The target was an SMP-30/gluconolactonase/LRE family protein from Actinomycetes.

Target sequence: MRQADGTLYFLYASGEAASTGLYRLRPGGTPQRIAALPATGLPNGLAFDERTRTFYITDSVLGTISAVSDTGGRASVWSSAPELASTGFLGVNGIKVRDGAVWVTNLDKGTLLRITMRHGRADRIEVRASGLTGIDDFTFAGKGSDDVIAAIVGQNTVAGIDRAGRATTLLTAADGLQNPTSVAVRGSHAYVTSAAYLTGTDPNLIVASLPRR

Starting minibinder sequence: MKRIPLPPGIYASVSSDDDDDDALKIIIKAALRVALANSNPDDPDFADDLAREVDRFEEAIRA

Backbone model:
Amino acid sequence: MRQADGTLYFLYASGEAASTGLYRLRPGGTPQRIAALPATGLPNGLAFDERTRTFYITDSVLGTISAVSDTGGRASVWSSAPELASTGFLGVNGIKVRDGAVWVTNLDKGTLLRITMRHGRADRIEVRASGLTGIDDFTFAGKGSDDVIAAIVGQNTVAGIDRAGRATTLLTAADGLQNPTSVAVRGSHAYVTSAAYLTGTDPNLIVASLPRR
Amino acid sequence: MKRIPLPPGIYASVSSDDDDDDALKIIIKAALRVALANSNPDDPDFADDLAREVDRFEEAIRA
Repeated sequence: MRQADGTLYFLYASGEAASTGLYRLRPGGTPQRIAALPATGLPNGLAFDERTRTFYITDSVLGTISAVSDTGGRASVWSSAPELASTGFLGVNGIKVRDGAVWVTNLDKGTLLRITMRHGRADRIEVRASGLTGIDDFTFAGKGSDDVIAAIVGQNTVAGIDRAGRATTLLTAADGLQNPTSVAVRGSHAYVTSAAYLTGTDPNLIVASLPRR
Repeated sequence: MKRIPLPPGIYASVSSDDDDDDALKIIIKAALRVALANSNPDDPDFADDLAREVDRFEEAIRA
């Protein structure tokens, strides 16, 4: 997350307890770890709730969402619901906060979940889409829309997911994808990172036009 | 279409919420992948290396 003053927050998953965590980098400064995270896990997605000034962090190995204040300190488990767990590889993954709800993907289970909040605590879990094994990070298609655009590593696609959970392929290998892991939208263009986990060649960042809607 | 090579197999995650400049967040994520492939946050040069990579990706996308 980049704050209005240019402060950057990022995750570093080193496998070492001394360095795994949430980091803050102020303009002109050096990175500082402001919260330790479990080195036995894999801290993956990071989202910020402006209203409560709280970071939410997925751990794809441990199957958890942790919460921590933007001033740092102790990260605490916000949810460990079974829907977040892996089935052998990686579970809960991409994360966004919108309108007082936490949205996540589960890579192994192929699900998009919306987790409501009650008094800051995890409440109900709604399955917004399923059957999307390999789903990784995602973004909302626009302000005021719950339509999602998601990177699907295992299918080598970027897909649009509507409110009914129907997936439509938007980008493929022909557009330059090499196992996409994250996606953002600006205007009619998608910005997609690919890690080449399965193809083994040409990890990249592409900027591609999206089909009109 | 623009395409910029990335280093293999590097995990990076950047805080992203409220969609004000999602493309910048992806650019920073890509830059972080390069910086973390070559060093770590405790490296005294890390912040400067990251800033250079952000500039490099922005220039490549603009071109």

All structures and binding outcomes below were predicted by modelling the interface, and none was measured.

## Mutant 1

With Asp22→Ser + Leu36→Ala, the binder likely ranked below the starting design in predicted binding. Ser22 lost the aspartate's hydrogen bond to target Thr139, and Ala36 no longer reached target Tyr12. Either loss could have been responsible. The starting sequence remained the working design.

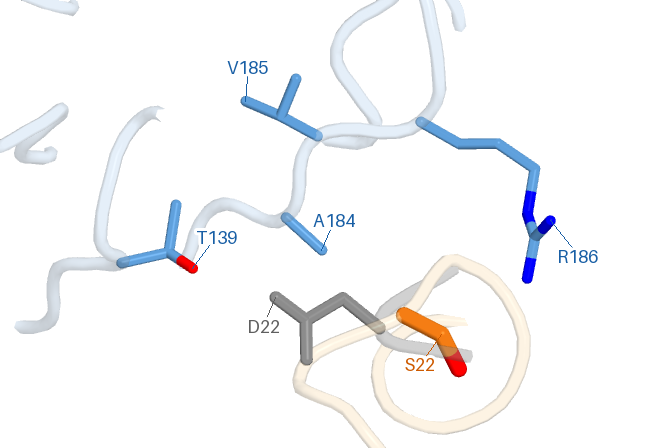
Asp22→Ser near target Thr139 and Ala184, with the old side chain gray, the new one orange and target residues blue. Each close-up shows one of several predicted models, with close polar atoms joined by dashes; the description keeps to bonds found in a majority of the models.

## Mutant 2

Introduced into the working design, Arg3→His + Tyr11→Phe produced no net change in predicted binding. His3 replaced a salt bridge to target Asp202 with hydrogen bonds to target Asp202 and Asn204, which may have compensated. Binder position 11 stayed marginal to the interface. Neither substitution was kept.

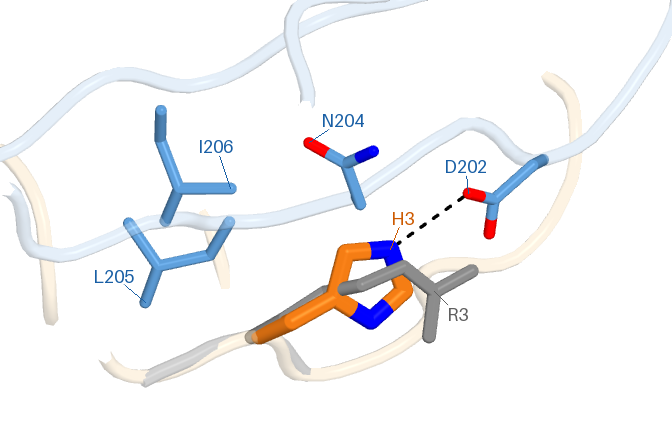
Arg3→His near target Asp202, Asn204 and Ile206.

## Mutant 3

As for Lys2→Trp + Tyr11→Thr, the binder was predicted to bind worse. Binder Lys2 had rested against target Val207 and formed a backbone hydrogen bond with it, whereas neither new residue held a stable contact. Disturbed strand pairing was a plausible cause, and the mutant was discarded.

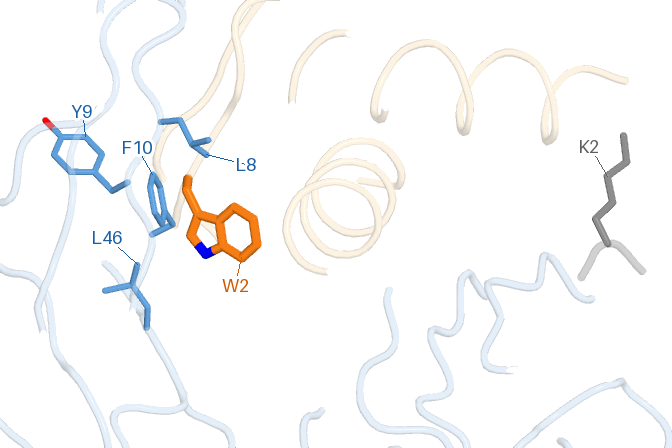
Lys2→Trp with target Leu8, Tyr9, Phe10 and Leu46, the old binder overlaid on the new pose.

## Mutant 4

The Met1→Phe + Asp17→Ile mutant's predicted affinity probably stayed level with that of the working design. Binder position 1 moved from target Asp175 to Ala208, and position 17 exchanged target Met1 and Phe48 for Leu8. The new contacts may have offset the lost ones. The working design was unchanged.

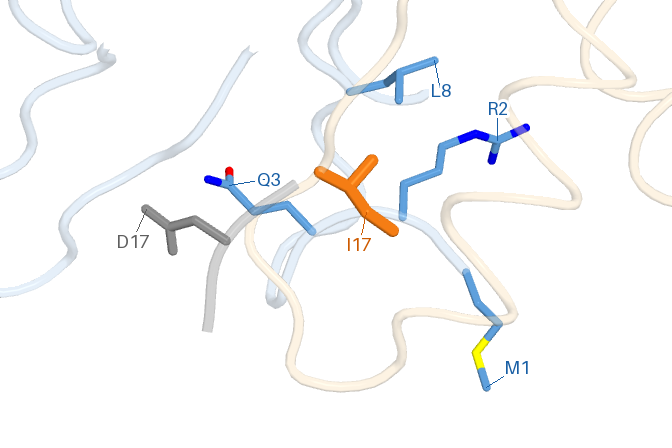
Asp17→Ile with target Met1 and Leu8, the old binder overlaid on the new pose.

## Mutant 5

With Ala23→Ile + Leu32→Phe, the binder likely fell below the working design in modelled binding. Both larger residues kept their target partners, Arg186 and Tyr191 for Ile23 and Phe10 for Phe32. However, binder Leu36 lost target Tyr12, binder Pro41 lost target Tyr23, and binder Asp17 approached the like-charged target Asp5. The added bulk may have displaced nearby contacts, and it was not retained.

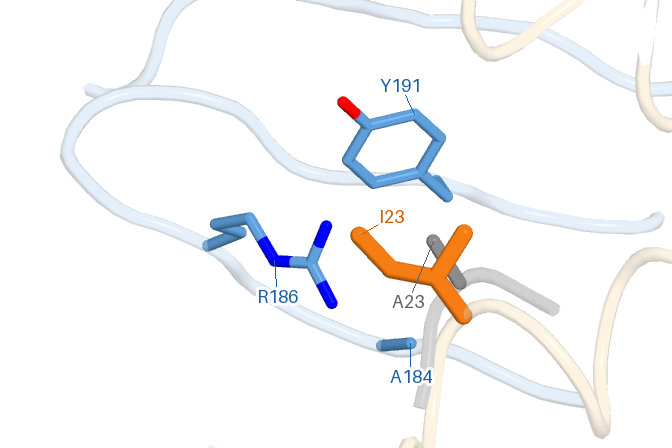
Ala23→Ile near target Arg186 and Tyr191.

## Mutant 6

Introducing Lys29→Ser + Leu50→Val left computed binding essentially unchanged. Ser29 gave up a salt bridge to target Asp137 and contact with target Ser182, while Val50 lost only glancing contacts. The salt bridge thus appeared dispensable in this pose. The pair was not adopted.

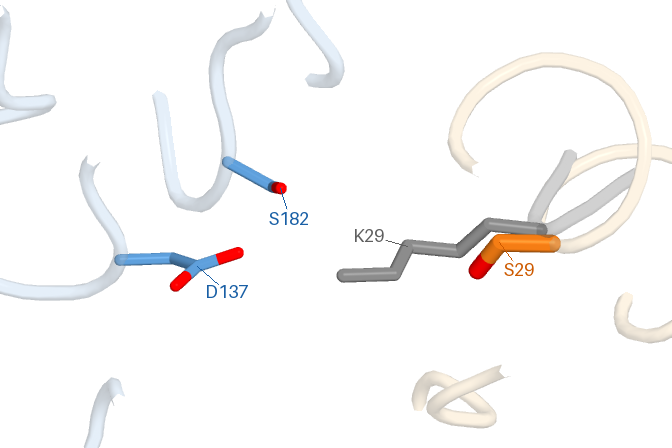
Lys29→Ser near target Asp137 and Ser182.

## Mutant 7

With Tyr11→Ser + Asp17→Tyr, the binder was expected to bind about as well as before. Tyr17 lay against target Tyr9 and Phe48, perhaps making up for the lost hydrogen bond to the Phe48 backbone. Binder position 11 remained peripheral, and neither substitution was carried forward.

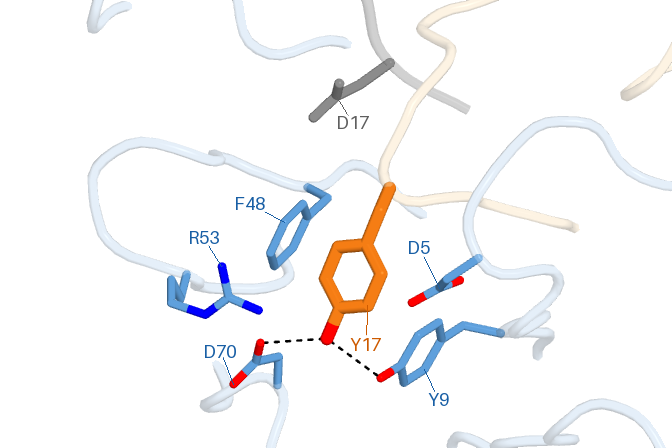
Asp17→Tyr with target Tyr9 and Phe48, the old binder overlaid on the new pose.

## Mutant 8

The Arg3→Lys + Tyr11→Asn mutant's computed affinity probably matched that of the working design. Lys3 preserved the positive charge, the salt bridge to target Asp202 and the contacts with target Asn204 and Ile206. Asn11 only grazed the target. The mutant was set aside.

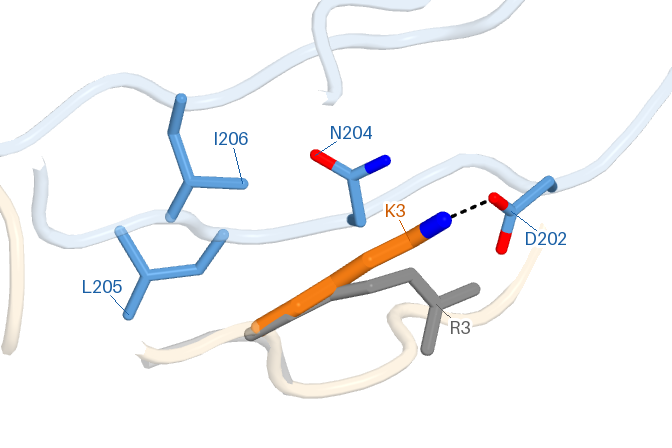
Arg3→Lys near target Asp202, Asn204 and Ile206.

## Mutant 9

With Ile26→Leu + Ile61→Val, the binder likely ranked alongside the working design in predicted binding. Leu26 still covered target Ser182, Val183, Ala184 and Tyr191, adding Thr193, and Val61 still met target Tyr191 and Val207. Both sites appeared to tolerate similar aliphatic residues, but neither substitution was kept.

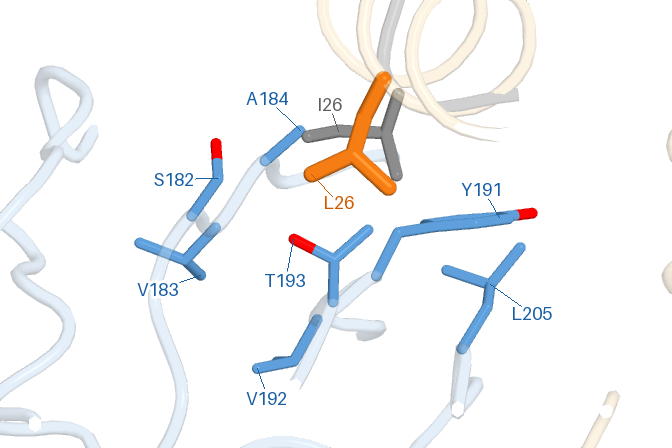
Ile26→Leu near target Ser182, Ala184, Tyr191 and Thr193.

## Mutant 10

Introduced together, Met1→Arg + Phe57→Leu produced no net change in modelled binding. Arg1 left target Asp175, and Leu57 only brushed target Leu205, where the phenylalanine had rested. Neither original contact seemed decisive, and the working design stood.

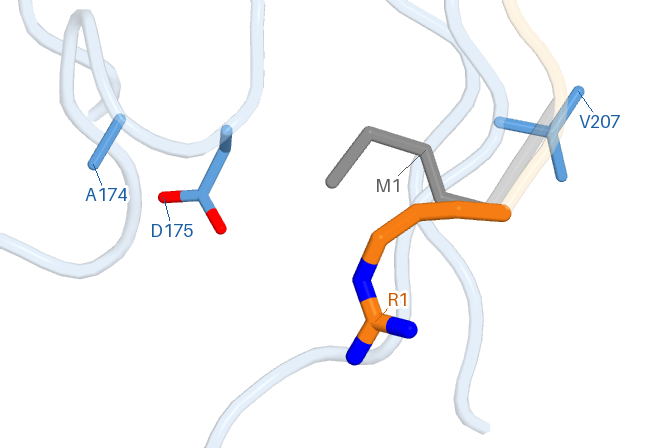
Met1→Arg near target Asp175 and Val207.

## Mutant 11

As for Asp18→Gly + Asp19→Pro, the binder was predicted to bind far better. Neither aspartate had engaged the target consistently. Pro19 now lay against target Asp5, and Gly18 skimmed target Asp5 and Gly6. The binder also repositioned, bringing its Ile10 to target Leu42 and its Tyr11 to target Thr193 and into a hydrogen bond with the target Ser194 backbone.

Removing negative charge near target Asp5 may have relieved repulsion, while flexible glycine and rigid proline may have reshaped the loop. Their contributions could not be separated. This mutant became the working design.

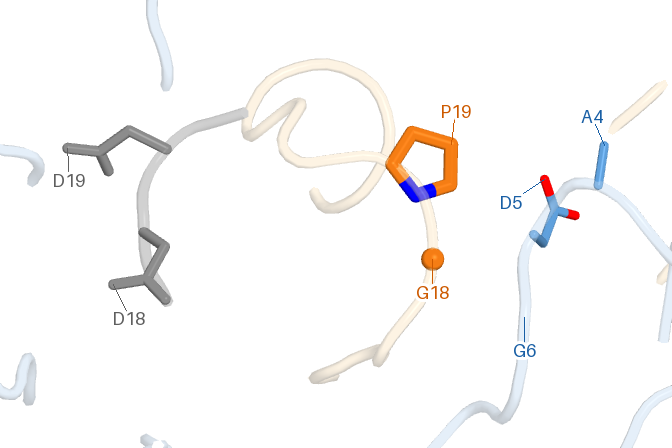
Asp18→Gly + Asp19→Pro with target Ala4, Asp5 and Gly6, the old binder overlaid on the new pose.

## Mutant 12

The Asp21→Gln + Ile61→Glu mutant's predicted affinity probably sank far below that of the working design. Gln21 lost the salt bridge to target Arg186. Glu61 took over that bridge and hydrogen-bonded to target Tyr191, but left target Val207. The binder shifted, breaking its Tyr11 hydrogen bond to target Ser194. A carboxylate may have poorly suited this hydrophobic site, and the pair was rejected.

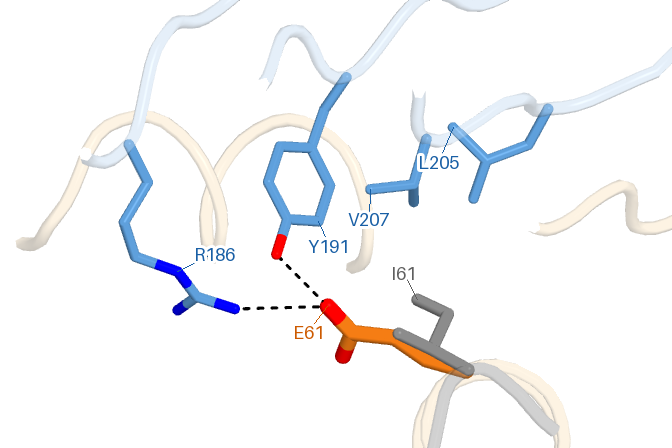
Ile61→Glu near target Arg186, Tyr191 and Val207.

## Mutant 13

With Ser15→Leu + Asp22→Glu, the binder likely ranked above the working design in predicted binding. Leu15 kept the backbone hydrogen bond to target Tyr9 and extended side-chain contact from target Leu46 to Ala47, Phe48 and Phe55. Binder Val14 also gained target Phe10. Glu22, like the aspartate in this pose, made only faint contacts. Hydrophobic burial of Leu15 was therefore the likelier explanation, although it was not tested alone. Both substitutions entered the working design.

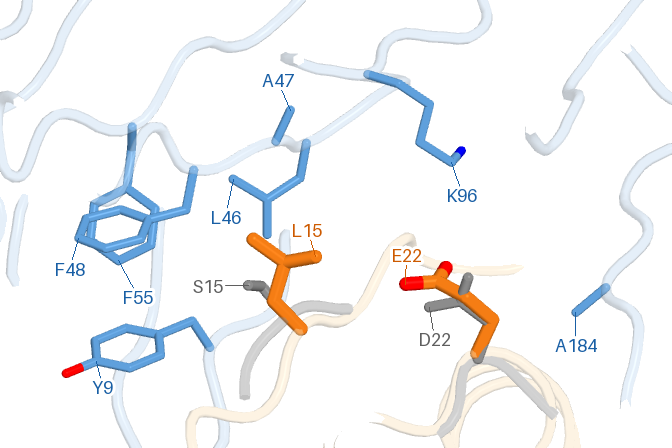
Ser15→Leu + Asp22→Glu near target Leu46, Phe48, Phe55 and Lys96.

## Mutant 14

Introduced into the working design, Leu15→Ala + Ile26→Lys produced a loss in predicted binding. Ala15 no longer reached target Ala47, Phe48 or Phe55. Lys26 kept the isoleucine's contacts and formed a salt bridge to target Asp137, but binder Lys29 lost its own bridge to that residue. Reduced burial, a charge at a largely nonpolar site, or both could have explained the decline. Neither substitution was kept.

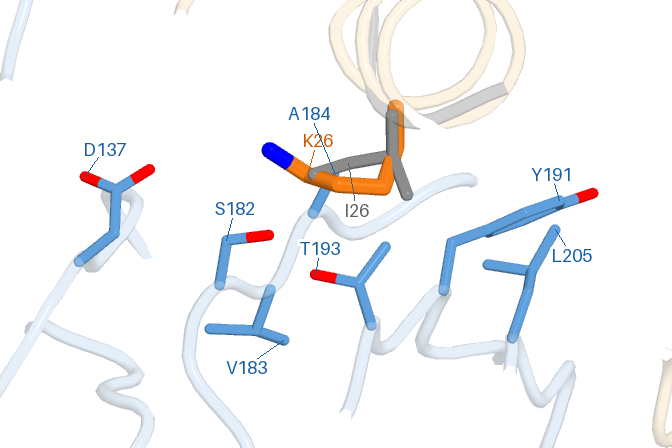
Ile26→Lys near target Asp137, Val183 and Tyr191.

## Mutant 15

With Lys2→Met + Leu50→Trp, the binder was expected to bind far worse. Met2 retained the backbone hydrogen bond to target Val207, while Trp50 exchanged target Met1 for Leu8, Phe10 and Leu25. Binder Val14 lost target Phe10, and binder Ser16 and Ile28 lost target Asp5. The large indole may have crowded this region despite making contacts of its own. The mutant was discarded.

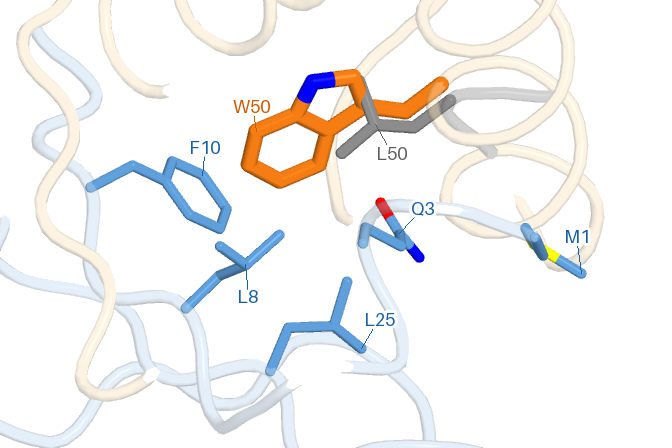
Leu50→Trp near target Met1, Leu8, Phe10 and Leu25.

## Mutant 16

The Lys2→Val + Arg3→Asp mutant's modelled affinity probably fell far below that of the working design. Val2 maintained backbone pairing. Asp3 hydrogen-bonded to target Asn204 but lost the salt bridge to target Asp202, and binder Tyr11 lost its contact with target Thr193 and its hydrogen bond to target Ser194. Because histidine and lysine had been tolerated at position 3, repulsion from target Asp202 seemed likelier than loss of the bridge alone. The pair was rejected.

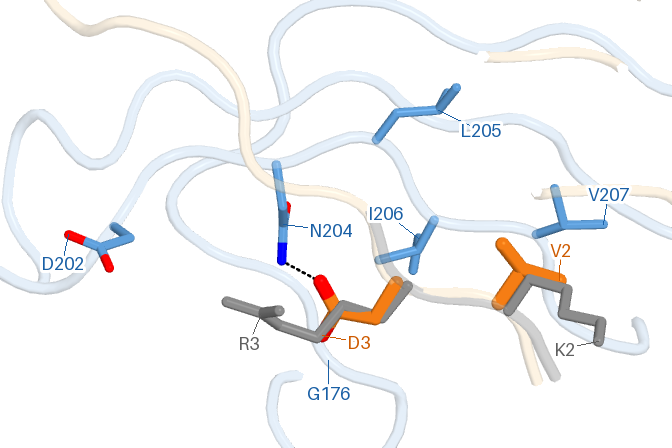
Lys2→Val + Arg3→Asp near target Asp202, Asn204 and Val207.

## Mutant 17

With Val14→Met + Asp17→Gln, the binder likely ranked far below the working design in predicted binding. Met14 only grazed target Phe10, against which the valine had sat. Gln17 kept backbone pairing with target Thr7 but lost the aspartate's additional hydrogen bond there, and binder Tyr11 withdrew from target Thr193 and Ser194. Either substitution may have loosened the binder's second strand, and neither was retained.

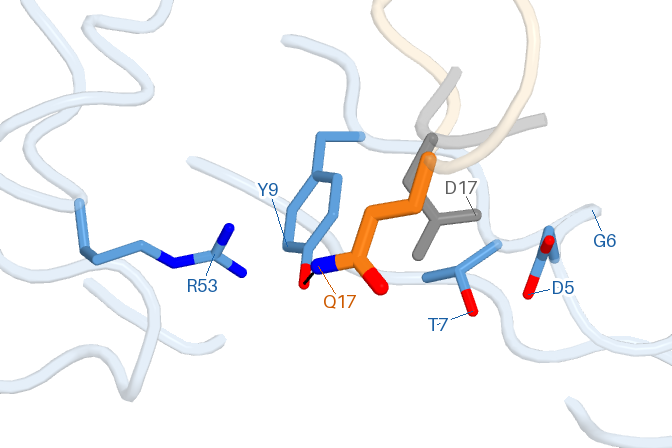
Asp17→Gln near target Thr7 and Tyr9.

## Final design and target preferences

The best design was mutant 13, carrying Ser15→Leu + Asp18→Gly + Asp19→Pro + Asp22→Glu. It was predicted to bind far better than the starting design, with a confidently modelled interface.

Final sequence: MKRIPLPPGIYASVLSDGPDDEALKIIIKAALRVALANSNPDDPDFADDLAREVDRFEEAIRA

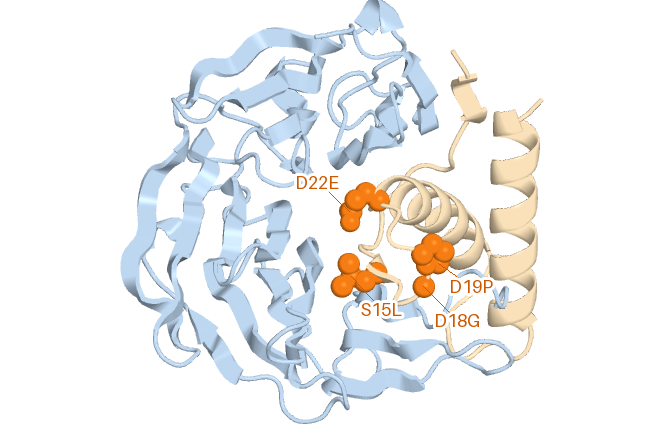
The final complex, with the target pale blue, the binder pale orange and side chains differing from the start as orange spheres.

The predictions favored a binder that paired its backbone with the target, through positions 2, 4 and 6 along target Pro203–Val207 and positions 13, 15 and 17 along target Thr7–Leu11. They also favored leucine at position 15 against target Leu46, Phe48 and Phe55, and an uncharged Gly18–Pro19 loop beside target Asp5. Aliphatic residues suited binder positions 26 and 61 around target Tyr191, and arginine, lysine or histidine suited position 3 near target Asp202. In the final pose, loss of the hydrogen bond from binder Tyr11 to target Ser194 repeatedly accompanied large predicted declines.

Because substitutions came in pairs, individual preferences remained inferences. With that limit, the predictions favored avoiding acidic residues at binder positions 3 and 61, lysine at 26, a small residue at 15, tryptophan at 2 or 50, and added bulk at 14, 23 or 32.